# Reading a nanobody interface with BioD

The nanobody studied here covers a patch of helices and an adjoining loop, where charged side chains lie among hydrophobic ones. This surface belongs to the ATP-dependent dethiobiotin synthetase BioD protein from Alphaproteobacteria. All structures and binding effects below are computed, not measured.

Target sequence: MSEDSFKERVEKGWLVAERVFGERPPEGQENGLLSDMVMATAYADIWSRPGLGLRDRSLITCIVLAVQEHEKELRVHLRGLANQGVSRLEAEKMMMHISIYIGWPKALEARRIMTEVFDELKIS

Starting nanobody: QLQLVESGGGLVQAGGSMRLSCAASGTVILLDLGWHRQAPGKQRELVAKIGLGSRTLDDSVKGRFTISRDNTKNTVYLQMNSLKVEDTAVYYCAAEWATGPLREYWGQGTQVTVSS

Backbone model:
Amino acid sequence: MSEDSFKERVEKGWLVAERVFGERPPEGQENGLLSDMVMATAYADIWSRPGLGLRDRSLITCIVLAVQEHEKELRVHLRGLANQGVSRLEAEKMMMHISIYIGWPKALEARRIMTEVFDELKIS
Amino acid sequence: QLQLVESGGGLVQAGGSMRLSCAASGTVILLDLGWHRQAPGKQRELVAKIGLGSRTLDDSVKGRFTISRDNTKNTVYLQMNSLKVEDTAVYYCAAEWATGPLREYWGQGTQVTVSS
């Protein structure tokens, strides 16, 4: 794979990530190889694929992060979930639905995090 | 390129209050924003950080300092109450993208001096 091809995948990744989250980090500095690889692989190669929409991908991602208790990443992807048009009611139902599979402690924590994020974003 | 500009520092008497502001040149919603400080001869330390729906305060400042943000103004604030001489330091505004090993952004710093 050529160097120009990798740079193109990195930029494609940022464009896809912007569609997911509704924003991208400010320009003007290199992001480092690990960040570039995440953009090129996760977003350019996987999130961009047809057949599963960004909304569904965001729902799946939030569920996985809730199960793994990755709080920082869950907050980020809950912003993405809101950007995909998922309502507070829908997010509440998602947390309720997963509770019977992941158990009360994880579900209650994920719901607390969702509430904090949606309150900050002023989503009713 | 993101620019962070601190303001509000200066000289204050022990027991007093001061509010630091950090204005960003662009959107900061997905950024973790925070304040670090560096006293003479010491290493830079985290004072407070604010993320999306979350806040972290160093134990040495809990109950005295409050961090907040105004996303419409792309600004983060550090309200410092009950100031002590040991709070004297250069205070730096910092931001980082909230996910992954992404770049950090730093302000130039503002001096806070607490006199007894």

Numbering runs sequentially along each chain, without an antibody scheme. Mutations lie in the binder's three recognition loops, CDR1 to CDR3. Each variant is built on, and compared with, the best design so far, called the current lead.

## 1. S54->K and E104->S

Problem: Should we expect S54->K with E104->S to boost binding?

Solution: Yes, a boost is predicted. In CDR2, S54 only grazes target R75, whereas K54 rests against it and forms a salt bridge with target E71. In CDR3, position 104 loses a faint contact with target Q29. The charge pair may explain the gain, though neither mutation is isolated. Both carry forward.

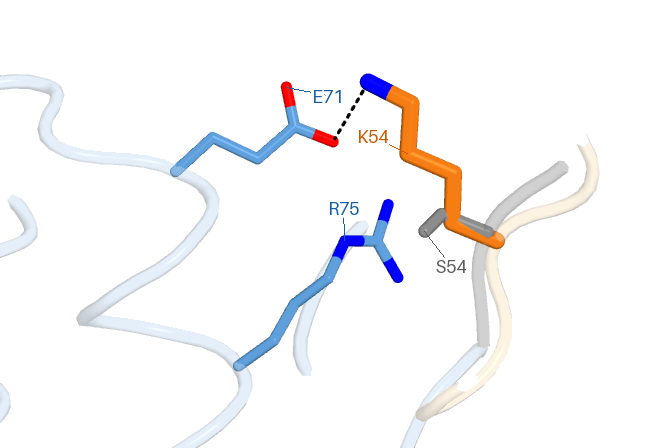
S54->K beside target E71 and R75, with the old side chain gray, the new one orange and target residues blue. The close-ups each come from a single predicted structure, whose polar contacts are dashed; a bond that most other predictions lack is treated as absent in the text.

## 2. R103->I

Problem: What's the verdict on R103->I?

Solution: Neutral, with predicted binding about unchanged. This CDR3 arginine hydrogen-bonds to target N31 and the backbone of target P26. Isoleucine's side chain cannot, but it lies against target P25 and Q29, which may compensate. The current lead stays.

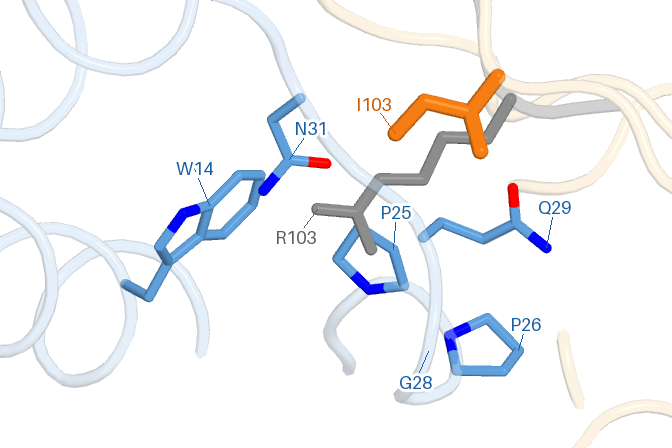
R103->I near target P25, P26, Q29 and N31.

## 3. T99->P and L102->G

Problem: Is T99->P with L102->G bad news for binding?

Solution: No, good news: predicted binding rises. In CDR3, P99 gives up threonine's hydrogen bond to target E73, keeps target V76 and adds target F21. L102 has no lasting contact, while G102 makes a backbone-to-backbone hydrogen bond with target G32, perhaps through glycine's flexibility. Either could help, and both join the current lead.

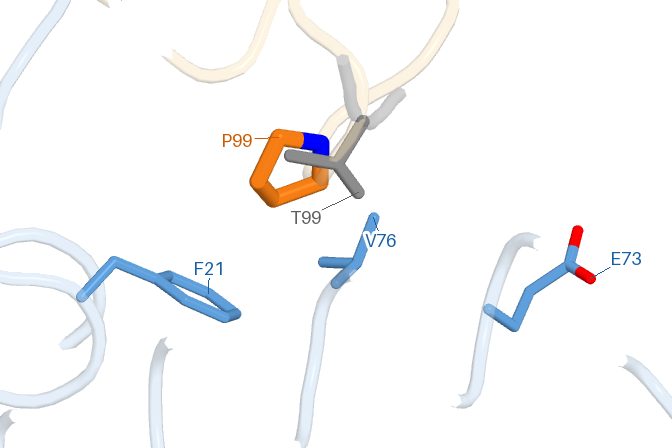
T99->P near target F21, E73 and V76.

## 4. L30->T and R103->I

Problem: Does L30->T with R103->I weaken binding?

Solution: Yes, the predicted loss is large, and no reliable complex emerges. In the current lead, which stays, CDR1's L30 nestles against target F21, E23 and R79. Since R103->I alone is neutral in variant 2, the likelier cause is the smaller, more polar threonine failing to fill leucine's place.

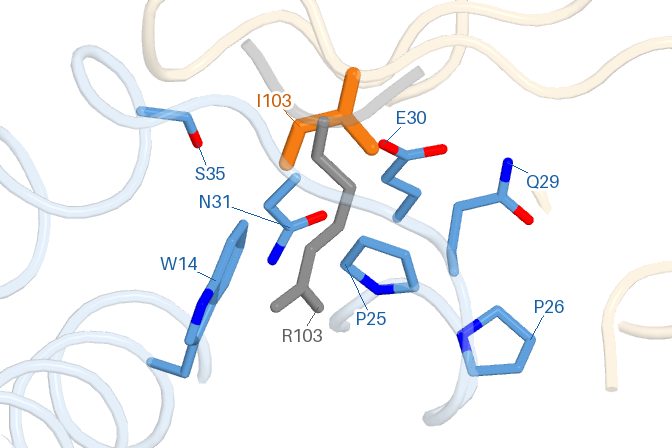
R103->I near target W14, P25 and N31.

## 5. G51->F

Problem: Would G51->F make this nanobody worse at binding or better?

Solution: Far better, by prediction. G51 in CDR2 has no lasting contact, but phenylalanine settles against target K72, R75 and V76. Lysine and arginine have hydrocarbon stems beneath their charges, so the ring plausibly covers a nonpolar patch that glycine leaves bare. F51 enters the current lead.

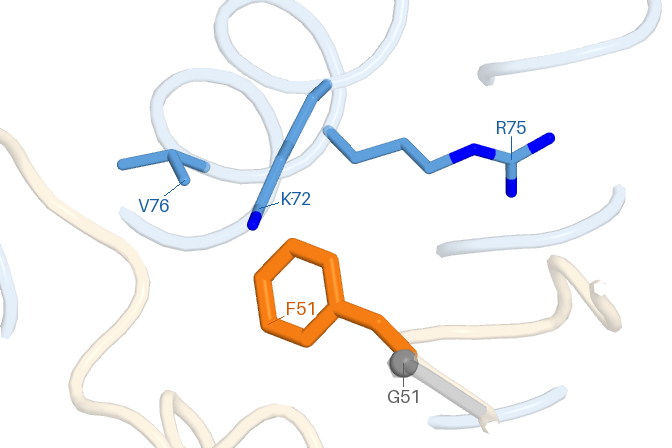
G51->F beside target K72, R75 and V76, with the old binder overlaid on the new pose.

## 6. L30->R and L52->S

Problem: How would you characterise the effect of L30->R with L52->S?

Solution: Strongly unfavourable: predicted binding suffers, and the binder cannot be placed reliably. The pair removes the leucine beside target F21 and a CDR2 leucine touching target R75, V117 and L121. Polar replacements probably suit these spots poorly, though their effects cannot be separated. Neither is kept.

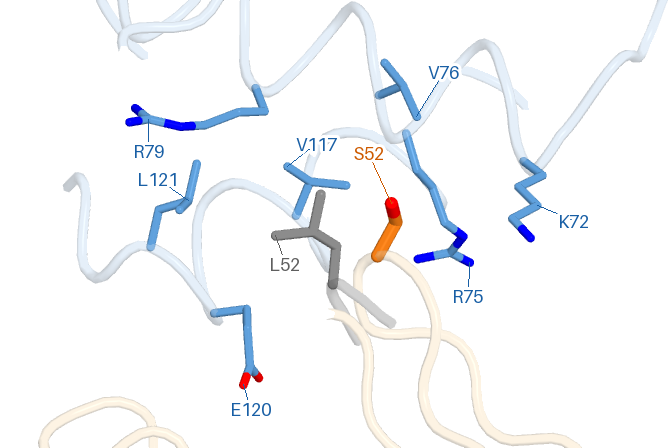
L52->S overlaid on the earlier pose, near target R75, V117 and L121.

## 7. K54->E

Problem: Should we expect K54->E to boost binding?

Solution: No, expect little change. Glutamate loses the salt bridge to target E71 and sits near that like charge, but pairs with target R75 instead. With opposite charges side by side, the target seems to offer either residue a partner. K54 stays.

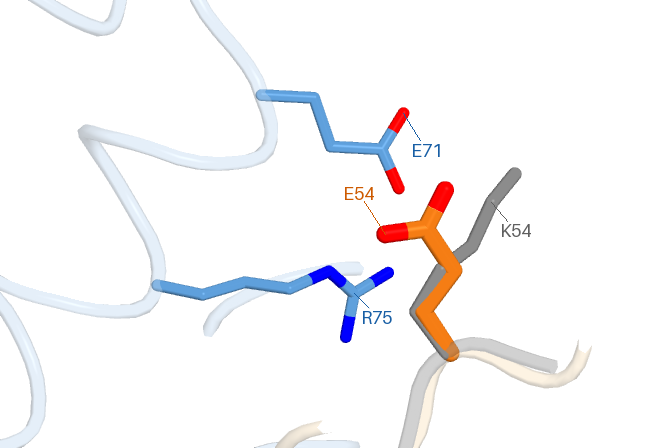
K54->E beside target E71 and R75.

## 8. V28->L and I29->R

Problem: What's the verdict on V28->L with I29->R?

Solution: Neutral, as modelled binding holds steady. In CDR1, L28 keeps target P26 and adds target E23. Like isoleucine, R29 touches target R79 and L121 and hydrogen-bonds through its backbone to target E23. Those preserved contacts may explain the tie, and neither mutation is adopted.

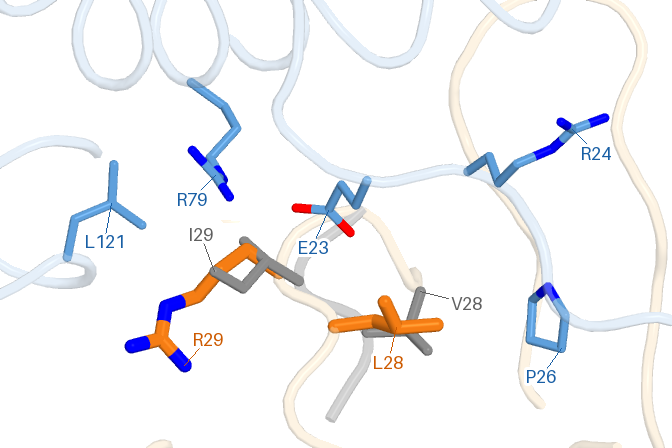
V28->L and I29->R near target E23, P26, R79 and L121.

## 9. P99->T and S104->E

Problem: Is P99->T with S104->E bad news for binding?

Solution: No, the prediction is neutral. Both restore starting residues: position 99 still meets target V76, and position 104 still skims target Q29. This hints that K54 and G102 matter more to the gains in variants 1 and 3. The current lead stands.

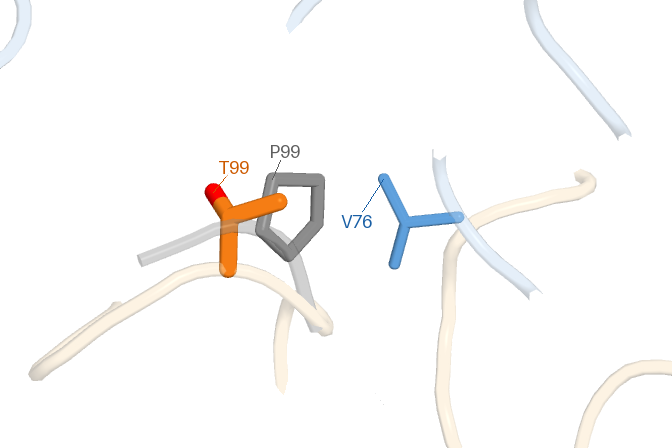
P99->T beside target V76.

## 10. P101->Y and S104->Y

Problem: Does P101->Y with S104->Y weaken binding?

Solution: No, computed binding looks unaffected. CDR3 position 101 trades target L34 and S35 for contact with target M39 and a hydrogen bond to target Y43. Y104 gains a backbone hydrogen bond with target Q29 and touches target E30. However, binder R103 loses two hydrogen bonds, so the changes may cancel. Neither tyrosine is kept.

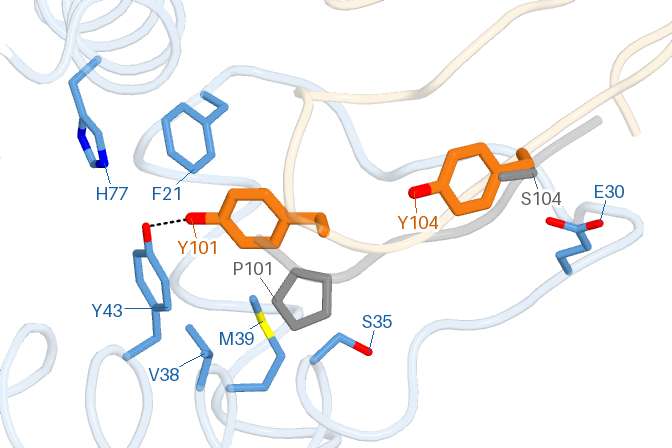
P101->Y and S104->Y near target E30, S35, M39 and Y43.

## 11. K54->Q and W97->I

Problem: Would K54->Q with W97->I make binding worse or better?

Solution: Far worse in the prediction, with no dependable pose. In the current lead, which stays, CDR3's W97 lies along target E23, R24 and P25. Position 54 tolerates even charge reversal, so suspicion falls on isoleucine, which cannot cover a loop as broadly as tryptophan.

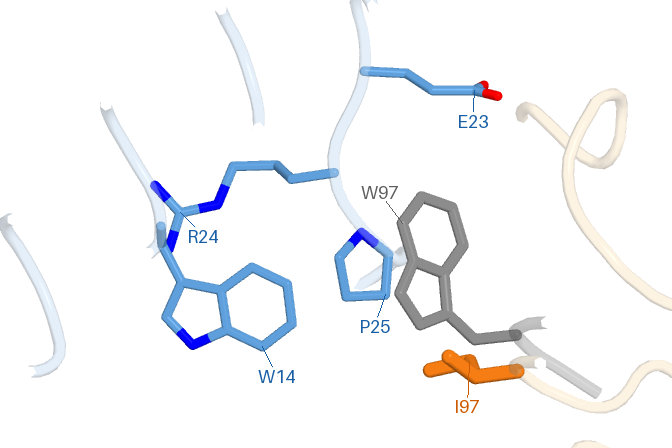
W97->I overlaid on the earlier pose, near target W14, E23, R24 and P25.

## 12. F51->M and Y105->A

Problem: How would you characterise the effect of F51->M with Y105->A?

Solution: Unfavourable: predicted binding suffers. Methionine only brushes target K72, R75 and V76, where phenylalanine sits closely. In CDR3, A105 touches target Q29 but loses tyrosine's packing and hydrogen bond with target P26. Either loss could be responsible, and both aromatic residues are retained.

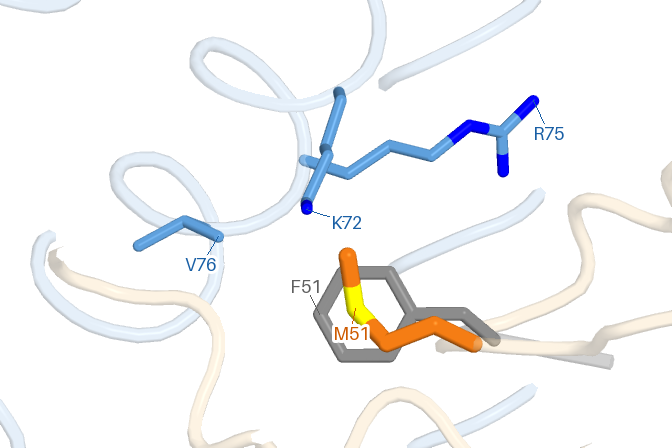
F51->M beside target K72, R75 and V76.

## 13. P99->V

Problem: Should we expect P99->V to boost binding?

Solution: No, expect much the same. Valine touches target F21 where proline touches target V76, apparently an even exchange of small hydrophobic contacts. P99 stays.

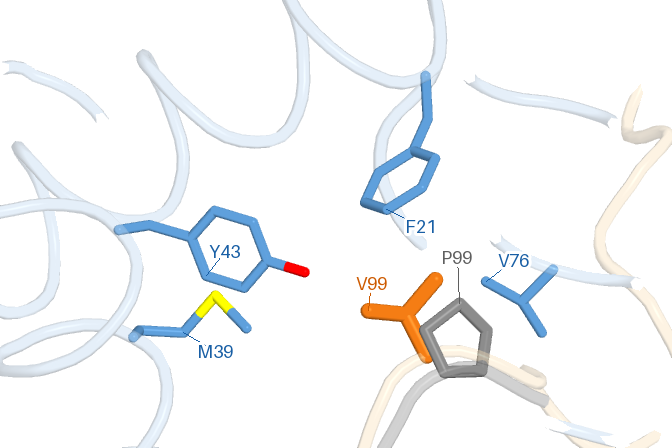
P99->V near target F21, M39, Y43 and V76.

## 14. F51->W and Y105->D

Problem: What's the verdict on F51->W with Y105->D?

Solution: Unfavourable, with far weaker predicted binding and no trustworthy pose. Tryptophan may be too bulky beside target K72, R75 and V76, or the short, charged aspartate may fail to replace tyrosine at target P26. This pair cannot tell us which, and it is set aside.

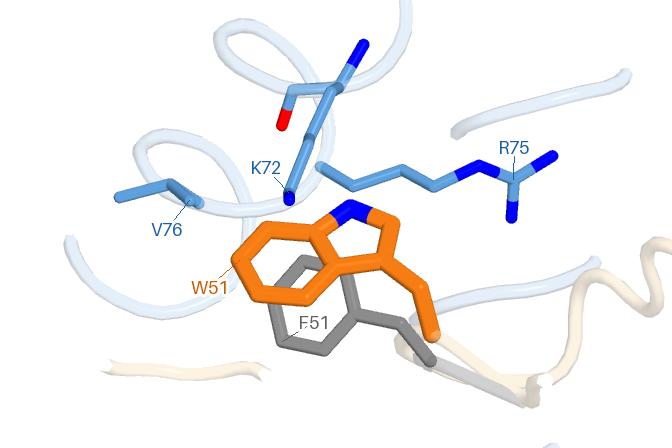
F51->W overlaid on the earlier pose, beside target K72, R75 and V76.

## 15. P101->F and Y105->W

Problem: Is P101->F with Y105->W bad news for binding?

Solution: No, modelled binding is about the same. F101 keeps proline's contacts with target L34 and S35. W105 still leans on target P26 without tyrosine's hydrogen bond, suggesting that an aromatic surface is enough there. The current lead is unchanged.

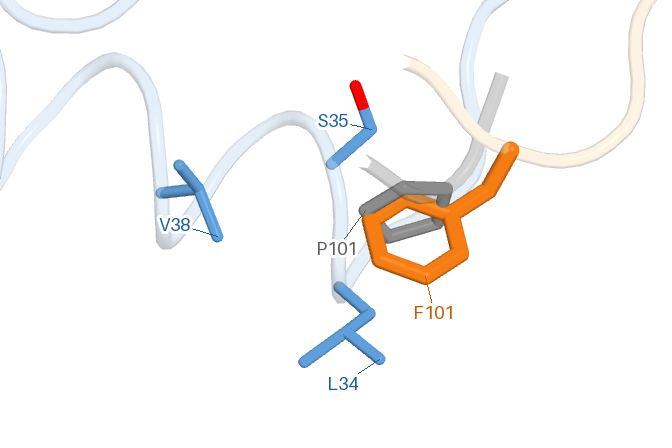
P101->F near target L34, S35 and V38.

## 16. R103->I

Problem: Does R103->I weaken binding now that the current lead carries F51, P99 and G102?

Solution: No, predicted binding again looks unaffected. Hydrogen bonds to target P26, Q29 and N31 give way to packing against target W14, N31 and S35. This further implicates L30->T in variant 4. R103 stays.

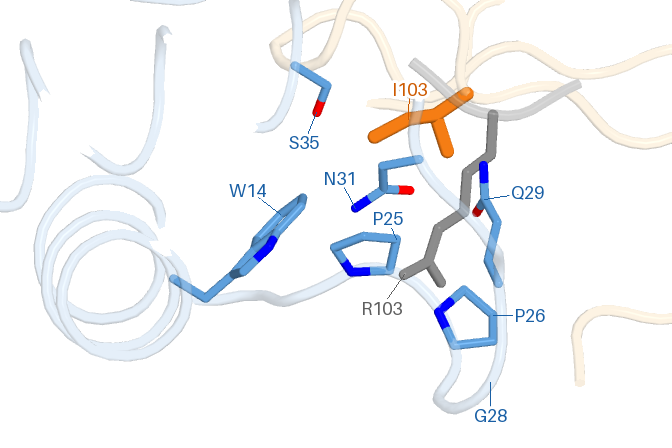
R103->I near target W14, P26, Q29, N31 and S35.

## 17. G53->E and P99->M

Problem: Would G53->E with P99->M make binding worse or better?

Solution: Worse, by prediction. In CDR2, G53 scarcely reaches target E116 and E120, while E53 presses against both, and repulsion may outweigh its backbone hydrogen bond to the latter. M99 adds target F21 and Y43 to proline's contact with target V76, though its bulk could also carry a cost. Neither is adopted.

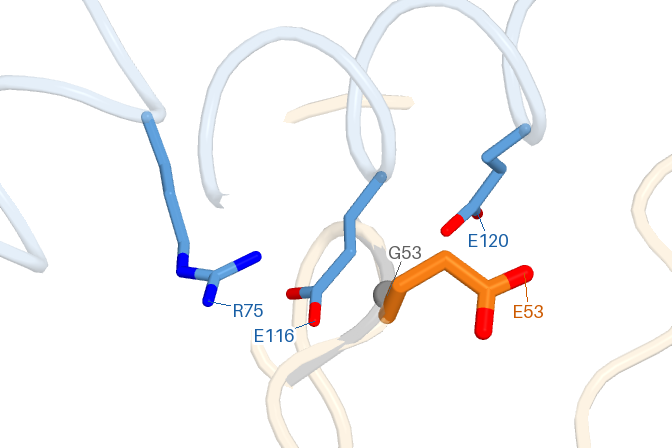
G53->E near target R75, E116 and E120.

## What this target wants from a binder

The best design overall is variant 5, carrying G51->F, S54->K, T99->P, L102->G and E104->S. Its predicted binding is far better than the start's, with moderate confidence in the modelled interface.

Final sequence: QLQLVESGGGLVQAGGSMRLSCAASGTVILLDLGWHRQAPGKQRELVAKIFLGKRTLDDSVKGRFTISRDNTKNTVYLQMNSLKVEDTAVYYCAAEWAPGPGRSYWGQGTQVTVSS

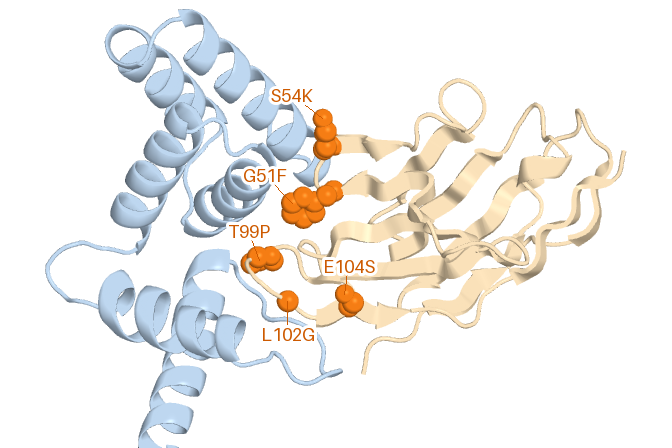
The whole final complex, with the target pale blue, the binder pale orange and side chains that differ from the start as orange spheres.

The predictions favor phenylalanine at binder position 51, against target K72, R75 and V76. Paired mutations suggest, less directly, keeping leucine at 30 beside target F21, tryptophan at 97 along the target loop, an aromatic ring at 105 on target P26, glycine at 102 and possibly leucine at 52. Binder D32 forms a salt bridge with target K72, but its importance is untested.

Elsewhere on the binder, position 54 accepts either charge, 99 accepts compact side chains, and 28, 29, 101, 103 and 104 appear tolerant. The predictions argue against polar replacements for the two leucines, stripping away the aromatic rings and, more tentatively, resizing F51 or placing an acid at 53 beside target E116 and E120.